# Design review: a nanobody against Saprospira 50S ribosomal protein L21

Target, 50S ribosomal protein L21 from Saprospira (possibly a single domain): MFKKAKKMIKKDLQKRYEKMEDLFQKFEHRVYGHLEDRLESLESRIDELSDVLNRRLDQLAEQQAPQEEEAAQEETNPSPEEEAPAQDDLCQIKGIGKVMAEQLAAAGIHRFEQLAELGPEDIKALDLEISGFQNRLERYNWQEQAQQFIAES

Starting nanobody, numbered sequentially along the chain: QVQLVESGGGVVQTGDSLMLSCTVSGHSFFLWAYGWFRQTPRKQREFVAAINRNGDKTIYGNSVKGRFTVSRDNAKNMVYLRMNSLKPEDTAVYFCAVLFSLRTISVSPSDYDYWGQGTQVTVSS

Predicted starting complex, target first:
């Protein structure tokens, strides 16, 4: 009977929905828990470093004949030479508005080539970070549009 | 498909230096974070080092801090692990892994999405 088939399909869809909600809650819990733990750890380490620095400053202030220290080498220098390359106007792609273009730029996607070269796993992962990304990318064929702009340049 | 391939492993002597490389393909390298892990037959995977997508934040395991350096080259799609002052305790299979996160890095192997096959490093006394 068609009534039994409809009931089985509804049961399956509800089970899939519940599984998706469970996976999302686990993902959300893991992400926020990690962030909170890392923030607490960083705050504790900053407090420890501040205490160490203050103790060392007090010790140096008590010394009467400081020696000139040669070359403490700076180790964690971010390279100032990492300038942004040429940027494209991603808003030229249909389906990419100003808000989406800003989210793509924040993720480091500034050029048509970068958008065109996204693989399936990149798209899946970006969709977790940028709401509506995969649906819009597929609906408006963003990668095909990006390829057209690349070819025209 | 996402692929990570480690290279540069081998047999070295205590006190030597070695650089491991991880060649990445099948996804957009510049978007994501990467980590190095190691495993011996008796233990679960141990966190070694991680680097965020920008390369400006790194974390090291306590047993390797000060001796190992993780870096990345976005132009070559490669992640590196420079290992200095190697000890017999550093003998392990070293794995490269990708974390699909725009903001974080992690010390937990379970947070990483794809793994390489590993490369053996053996440090003789």
């Amino acid at each position: 009977m068609f009534k039994k088939a409809k009931k089985m399909i509804k049961k399956d869809l509800q089970k899939r929905y519940e599984k998706m909600e469970d996976l999302f809650q686990k993902f959300e819990h893991r992400v926020y828990g990690h962030l909170e733990d890392r923030l607490e750890s960083l705050e504790s380490r900053i407090d420890e470093l501040s205490d160490v620095l203050n103790r060392r400053l007090d010790q140096l202030a008590e010394q009467q004949a400081p020696q000139e220290e040669e070359a403490a080498q700076e180790e964690t220098n971010p390279s100032p030479e990492e300038e942004a390359p040429a940027q494209d106007d991603l808003c030229q792609i249909k389906g990419i508005g100003k808000v989406m273009a800003e989210q793509l730029a924040a993720a480091g996607i500034h050029r048509f080539e970068q958008l065109a070269e996204l693989g399936p796993e990149d798209i899946k992962a970006l969709d977790l970070e940028i709401s509506g990304f995969q649906n819009r990318l597929e609906r408006y064929n963003w990668q095909e549009q990006a390829q057209q702009f690349i070819a025209e340049s | 498909q996402v692929q990570l391939v480690e290279s540069g492993g081998g047999v070295v002597q205590t006190g030597d230096s070695l650089m491991l490389s991880c060649t990445v393909s099948g996804h957009s390298f510049f978007l994501w974070a990467y980590g190095w892990f190691r495993q011996t037959p008796r233990k679960q995977r141990e966190f070694v080092a991680a680097i965020n997508r920008n390369g400006d934040k790194t974390i090291y395991g306590n047993s390797v801090k000060g001796r190992f350096t993780v870096s990345r080259d976005n132009a070559k799609n490669m992640v590196y692990l420079r290992m200095n002052s190697l000890k017999p305790e550093d003998t392990a299979v070293y794995f490269c892994a990708v974390l699909f996160s725009l903001r974080t890095i992690s010390v937990s192997p379970s947070d990483y999405d794809y793994w390489g096959q590993g490369t053996q490093v053996t440090v003789s006394s």

All structures and binding outcomes here are computed predictions, with no experimental measurements behind them.

## Step 1: phenylalanine 30 to tryptophan

Given phenylalanine 30 to tryptophan in CDR1, the variant is expected to bind about as well as the parent sequence, here the starting nanobody. Phe30 rests against the target's Gly108, Ile109 and Gln114. Trp30 keeps Gly108 and Gln114, loses Ile109 and adds a hydrogen bond to target Glu117. The pose shifts, moving binder Leu31 from target Ile109 to Leu126. These gains and losses may cancel, and the mutation is not kept.

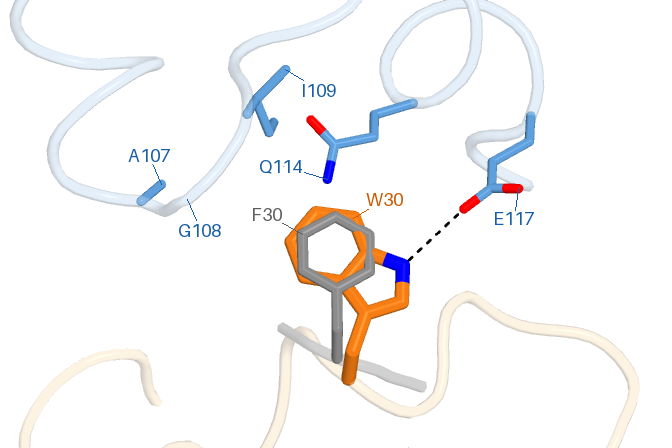
Phenylalanine 30 to tryptophan, with the old side chain gray, the new one orange, and target residues including Ile109, Gln114 and Glu117 blue. Only one of the repeated predictions is pictured each time, with dashes for its possible hydrogen bonds; the text follows the consensus of the predictions, so the two can differ.

## Step 2: serine 28 to histidine

In this binder, serine 28 to histidine sharply reduces predicted binding. Ser28, in CDR1, hydrogen-bonds to target Asp122 through both backbone and side chain, whereas the variant cannot be placed reliably. A bulky ring may not fit where the loop runs so close to the target helix. Ser28 stays.

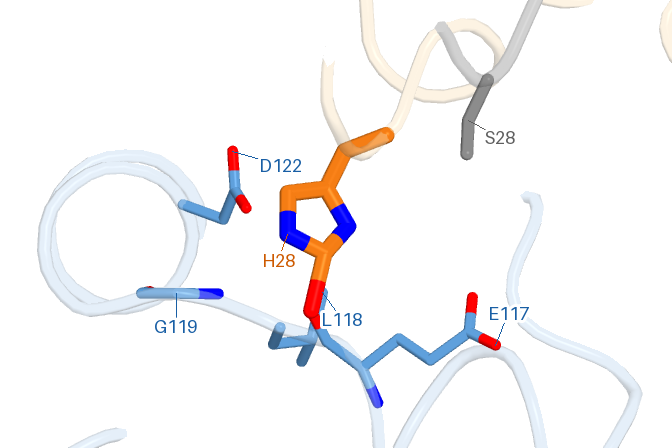
Serine 28 to histidine, with target Glu117, Leu118, Gly119 and Asp122.

## Step 3: serine 28 to threonine, leucine 31 to asparagine, serine 106 to glycine

For this triple variant, the computed result is a large loss of binding relative to the parent sequence, which stands. In the parent, Ser28 bonds to target Asp122, Leu31 lies against target Ile109, and Ser106 in CDR3 has no lasting contact. The variant has no dependable pose. Branching at position 28 or a polar amide beside a hydrophobic isoleucine could each hurt, but their effects are not separated.

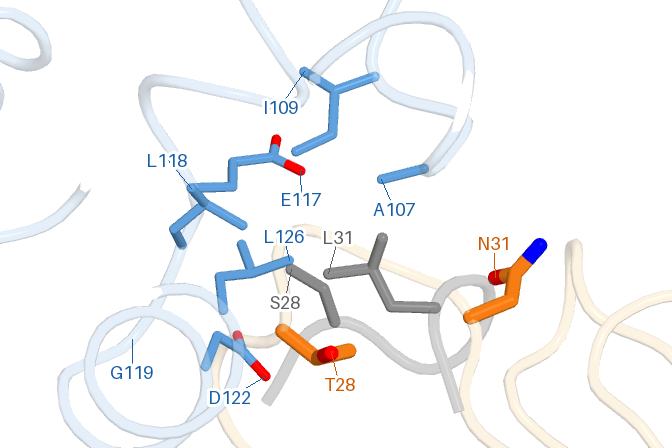
Leucine 31 to asparagine and serine 28 to threonine, overlaid on the parent pose near target Ile109, Asp122 and Leu126.

## Step 4: serine 101 to aspartate, serine 110 to leucine, tyrosine 114 to glycine

Taken together, these CDR3 mutations are predicted to disfavor binding, and are dropped. Tyr114 both leans on and hydrogen-bonds to target Glu121, Ser101 grazes target Glu129, and Ser110 has no stable contact. The variant's placement is uncertain. Removing the tyrosine side chain is a plausible cost, as is bringing an aspartate near a glutamate.

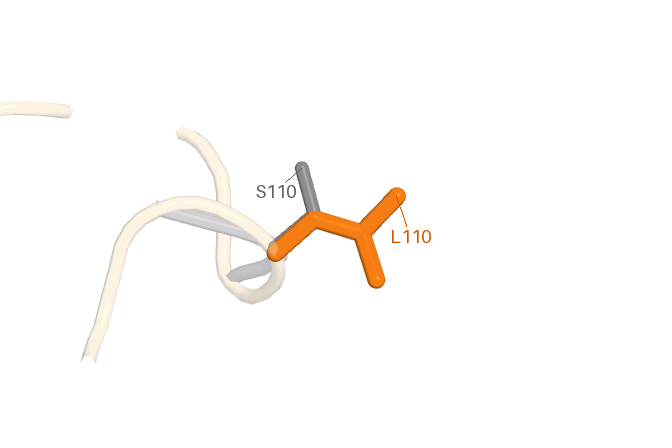
Serine 110 to leucine, overlaid on the parent pose, with no target residue close enough to draw.

## Step 5: leucine 102 to phenylalanine

Given leucine 102 to phenylalanine, the variant is expected to fall short of the parent sequence in binding. Leu102, in CDR3, nestles among the target's Ala107, Leu126 and Glu129; with phenylalanine, no clear pose emerges. Both side chains are hydrophobic, so the site probably selects for shape, suiting leucine better than a larger, flat ring. Leu102 is retained.

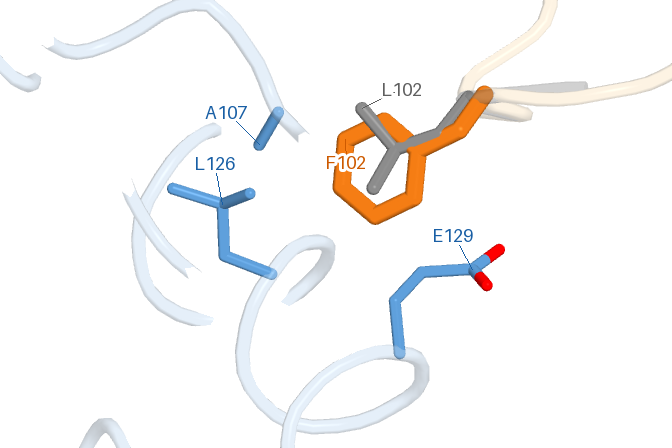
Leucine 102 to phenylalanine, overlaid on the parent pose beside target Ala107, Leu126 and Glu129.

## Step 6: serine 28 to threonine, tryptophan 32 to tyrosine, leucine 99 to asparagine

In this binder, the three mutations greatly reduce modelled binding, and none is kept. Trp32, in CDR1, covers the target's Asp122, Ala125 and Leu126 and, like Ser28, hydrogen-bonds to Asp122. Leu99 in CDR3 makes no consistent contact. The variant's contacts are unresolved, but disturbing two partners of Asp122 at once may account for the loss.

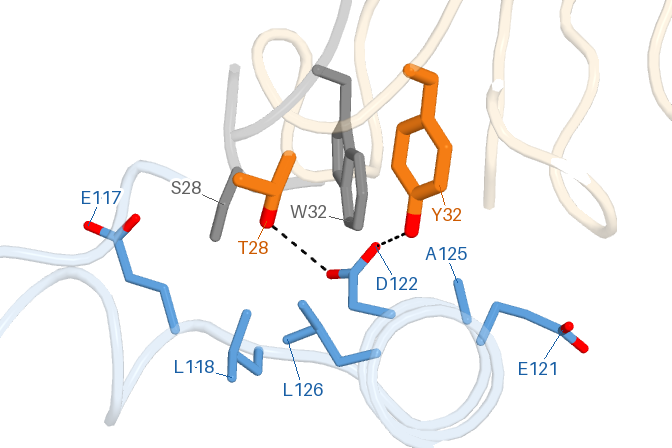
Tryptophan 32 to tyrosine and serine 28 to threonine, with target Asp122, Ala125 and Leu126.

## Step 7: serine 28 to threonine, arginine 53 to histidine, threonine 104 to glutamate

Predicted binding for this variant shows a loss relative to the parent sequence, which is retained. Arg53, in CDR2, hydrogen-bonds to the backbone of target Ala106 and Ala107, while Thr104 in CDR3 has no regular partner. With no reliable new pose, several explanations remain: histidine may be too short, Thr28 may crowd target Asp122, or the added glutamate may be repelled by this acidic surface.

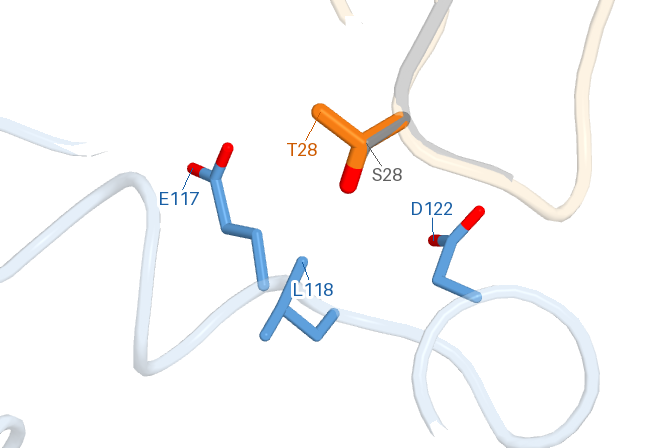
Serine 28 to threonine, overlaid on the parent pose near target Glu117, Leu118 and Asp122.

## Step 8: serine 28 to asparagine, phenylalanine 30 to serine, serine 106 to glutamate

As a group, these mutations appear to weaken predicted binding, and are set aside. They replace the hydroxyl that bonds to target Asp122, remove the ring lying on target Gly108, Ile109 and Gln114, and add negative charge at a position without stable contact. The variant settles into no convincing pose. Lost aromatic packing could contribute, though no single cause is isolated.

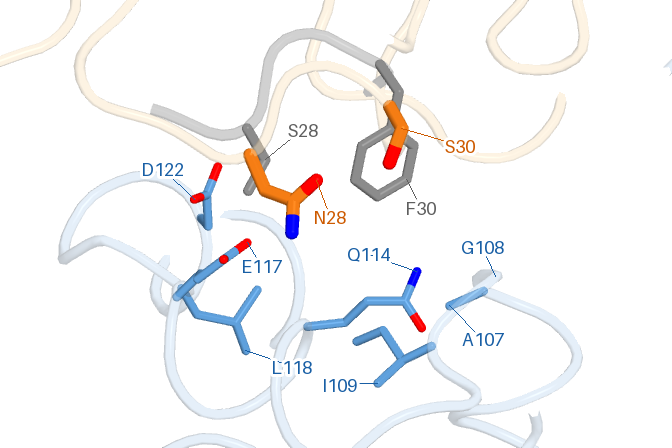
Serine 28 to asparagine and phenylalanine 30 to serine, with target Gly108, Ile109, Gln114 and Asp122.

## Step 9: tryptophan 32 to isoleucine

Given tryptophan 32 to isoleucine, binding is expected to fall far below that of the parent sequence. The indole offers both a hydrogen bond to target Asp122 and a broad face reaching target Ala125 and Leu126. Isoleucine can supply neither, which likely explains the drop, although its own placement is uncertain. Trp32 stays.

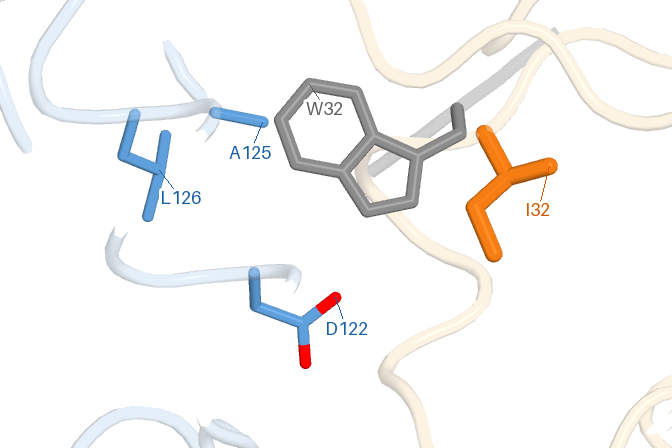
Tryptophan 32 to isoleucine, overlaid on the parent pose beside target Asp122, Ala125 and Leu126.

## Step 10: serine 28 to asparagine

In this binder, serine 28 to asparagine strongly reduces predicted binding, so serine remains. The bonds from Ser28 to target Asp122 give way to an ill-defined pose. Asparagine, like histidine, can donate a hydrogen bond, so its poor showing suggests that limited space matters more here than polarity.

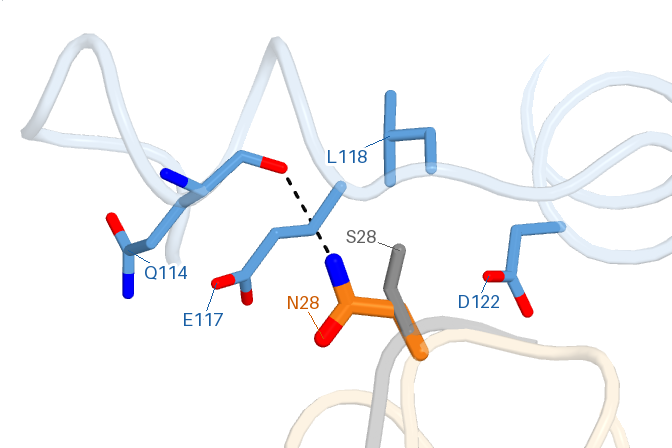
Serine 28 to asparagine, with target Gln114, Glu117, Leu118 and Asp122.

## Step 11: histidine 27 to leucine

For histidine 27 to leucine, the computed result is a gain in binding over the parent sequence. His27, in CDR1, only brushes target Asp122, whereas Leu27 packs against it in a shifted pose. Leucine may fit better against the carbon portion of that residue, since even a charged side chain offers surface for packing. This variant becomes the parent sequence.

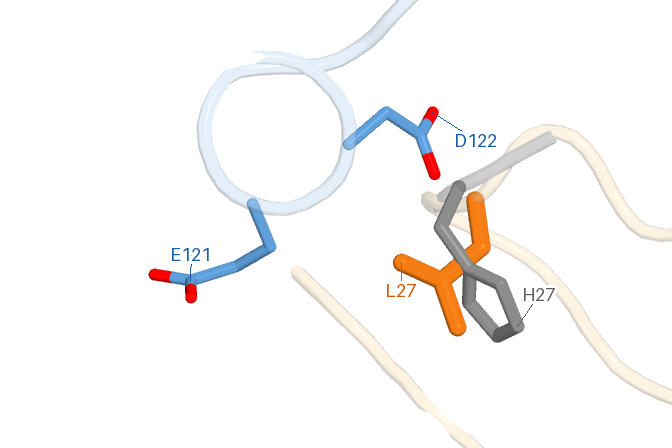
Histidine 27 to leucine near target Glu121 and Asp122, with the old binder overlaid on the new pose.

## Step 12: phenylalanine 30 to histidine, leucine 31 to arginine, arginine 53 to lysine

Taken together, these mutations are predicted to disfavor binding heavily, and are discarded. In the current parent, Phe30 touches target Ile109 and Gln114, Leu31 touches target Ile109, Asp122 and Leu126, and Arg53 bonds to the backbone of target Ala107. The variant yields no trustworthy pose. Polar and charged groups may be poorly suited to the hydrophobic Ile109 and Leu126, but each mutation's share is unknown.

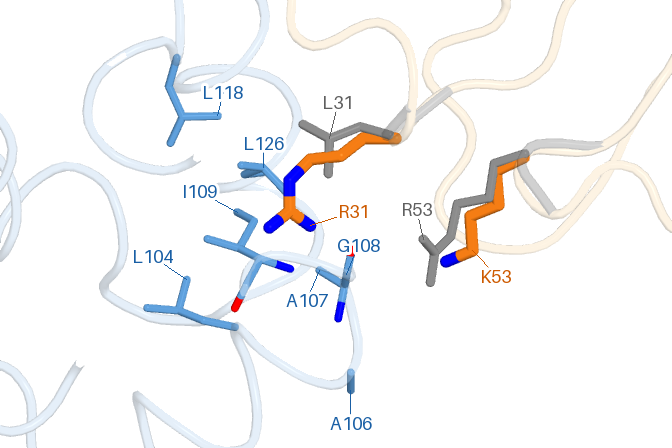
Leucine 31 to arginine and arginine 53 to lysine, overlaid on the parent pose near target Ala107, Ile109 and Leu126.

## Step 13: phenylalanine 30 to tryptophan, alanine 33 to serine, arginine 103 to serine

Given these three mutations, the variant is expected to surpass the parent sequence in binding, and it takes over as parent. Trp30 keeps target Gln114, trades Ile109 for Gly108, and hydrogen-bonds to target Glu117, which a phenyl ring cannot do. The pose shifts, and binder Leu31 also leaves Ile109. Binder positions 33 and 103 lack persistent target contacts before and after. Trp30 alone is about neutral in step 1, so the gain may depend on Leu27 or the new serines; the contacts do not say which.

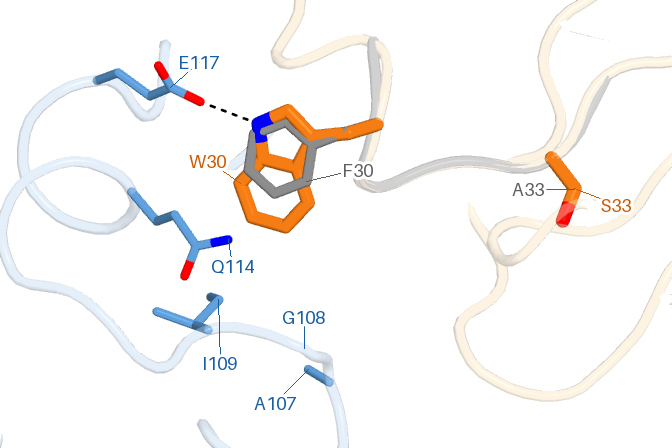
Phenylalanine 30 to tryptophan and alanine 33 to serine, with target Gly108, Gln114 and Glu117 and the old binder overlaid on the new pose.

## Step 14: serine 28 to alanine, arginine 53 to lysine, threonine 104 to serine

In this binder, the combination boosts predicted binding, and all three mutations carry forward. Ala28 gives up the side-chain bond to target Asp122 but keeps the backbone one. Lys53 bonds to the backbone of target Ala107 as arginine does, and position 104 still has no steady partner. The shifted pose adds packing of Leu27 on target Asp122 and of Trp30 on target Glu117. No one mutation can be credited, but the result fits the idea that position 28 needs small size more than a hydroxyl.

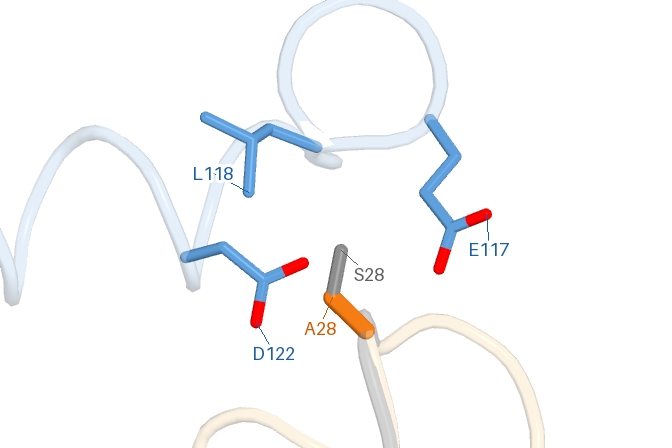
Serine 28 to alanine near target Glu117, Leu118 and Asp122, with the old binder overlaid on the new pose.

## Step 15: glycine 26 to threonine, lysine 53 to arginine, leucine 102 to glycine

Modelled binding for this variant shows a large loss relative to the parent sequence, which stands. Gly102 retains none of leucine's packing on target Ala107, Leu126 and Glu129. Arg53 preserves the bond to the Ala107 backbone, and position 26 in CDR1 makes no lasting contact either way. As the pose moves, Leu27 loses target Asp122 and Trp30 loses a contact with target Ile109. Removing Leu102 is the likeliest cause, though that mutation is not tested alone.

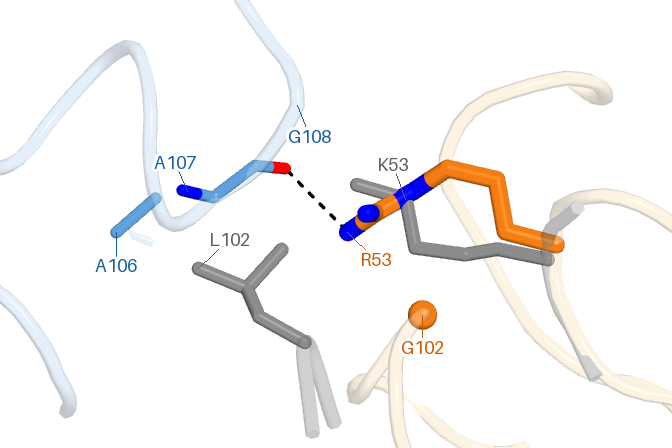
Lysine 53 to arginine and leucine 102 to glycine, with target Ala106, Ala107 and Gly108 and the old binder overlaid on the new pose.

## The resulting design

The best design comes from step 14, with a confidently modelled interface and predicted binding far better than at the start. Its new residues are Leu27, Ala28, Trp30, Ser33, Lys53, Ser103 and Ser104.

Final nanobody: QVQLVESGGGVVQTGDSLMLSCTVSGLAFWLWSYGWFRQTPRKQREFVAAINKNGDKTIYGNSVKGRFTVSRDNAKNMVYLRMNSLKPEDTAVYFCAVLFSLSSISVSPSDYDYWGQGTQVTVSS

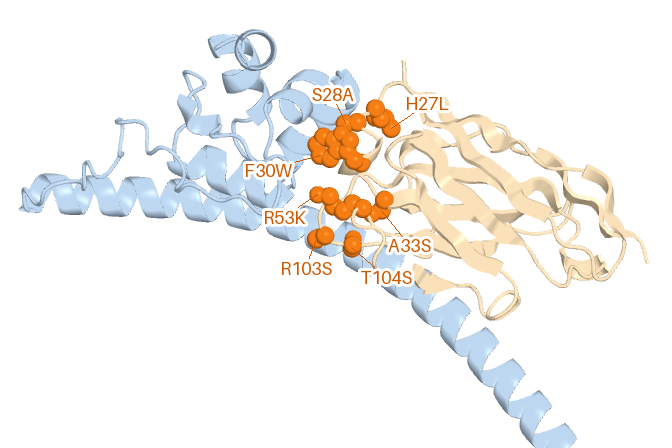
The final complex, with the target pale blue, the binder pale orange and the side chains that differ from the start as orange spheres.

## What this target wants from a binder

The predictions favor a CDR1 fitted closely around target Asp122: leucine at 27 for packing, a small alanine or serine at 28 for the backbone hydrogen bond, and tryptophan at 32 for both bonding and coverage. An aromatic residue at 30 suits the surface around target Ile109 and Gln114, with tryptophan also reaching Glu117, while Leu31 meets target Leu126.

Elsewhere, the favored designs have lysine or arginine at 53 to reach the backbone of target Ala107, and leucine at 102 between target Ala107, Leu126 and Glu129. Binder Val2, Phe100 and Tyr114 gather around target Glu121, although none is mutated on its own.

The clearest things to avoid, each predicted to weaken binding by itself, are histidine or asparagine at 28, isoleucine at 32 and phenylalanine at 102. Combined mutations argue more tentatively against threonine at 28, serine or histidine at 30, polar residues at 31, glycine at 102 or 114, and extra negative charge in CDR3.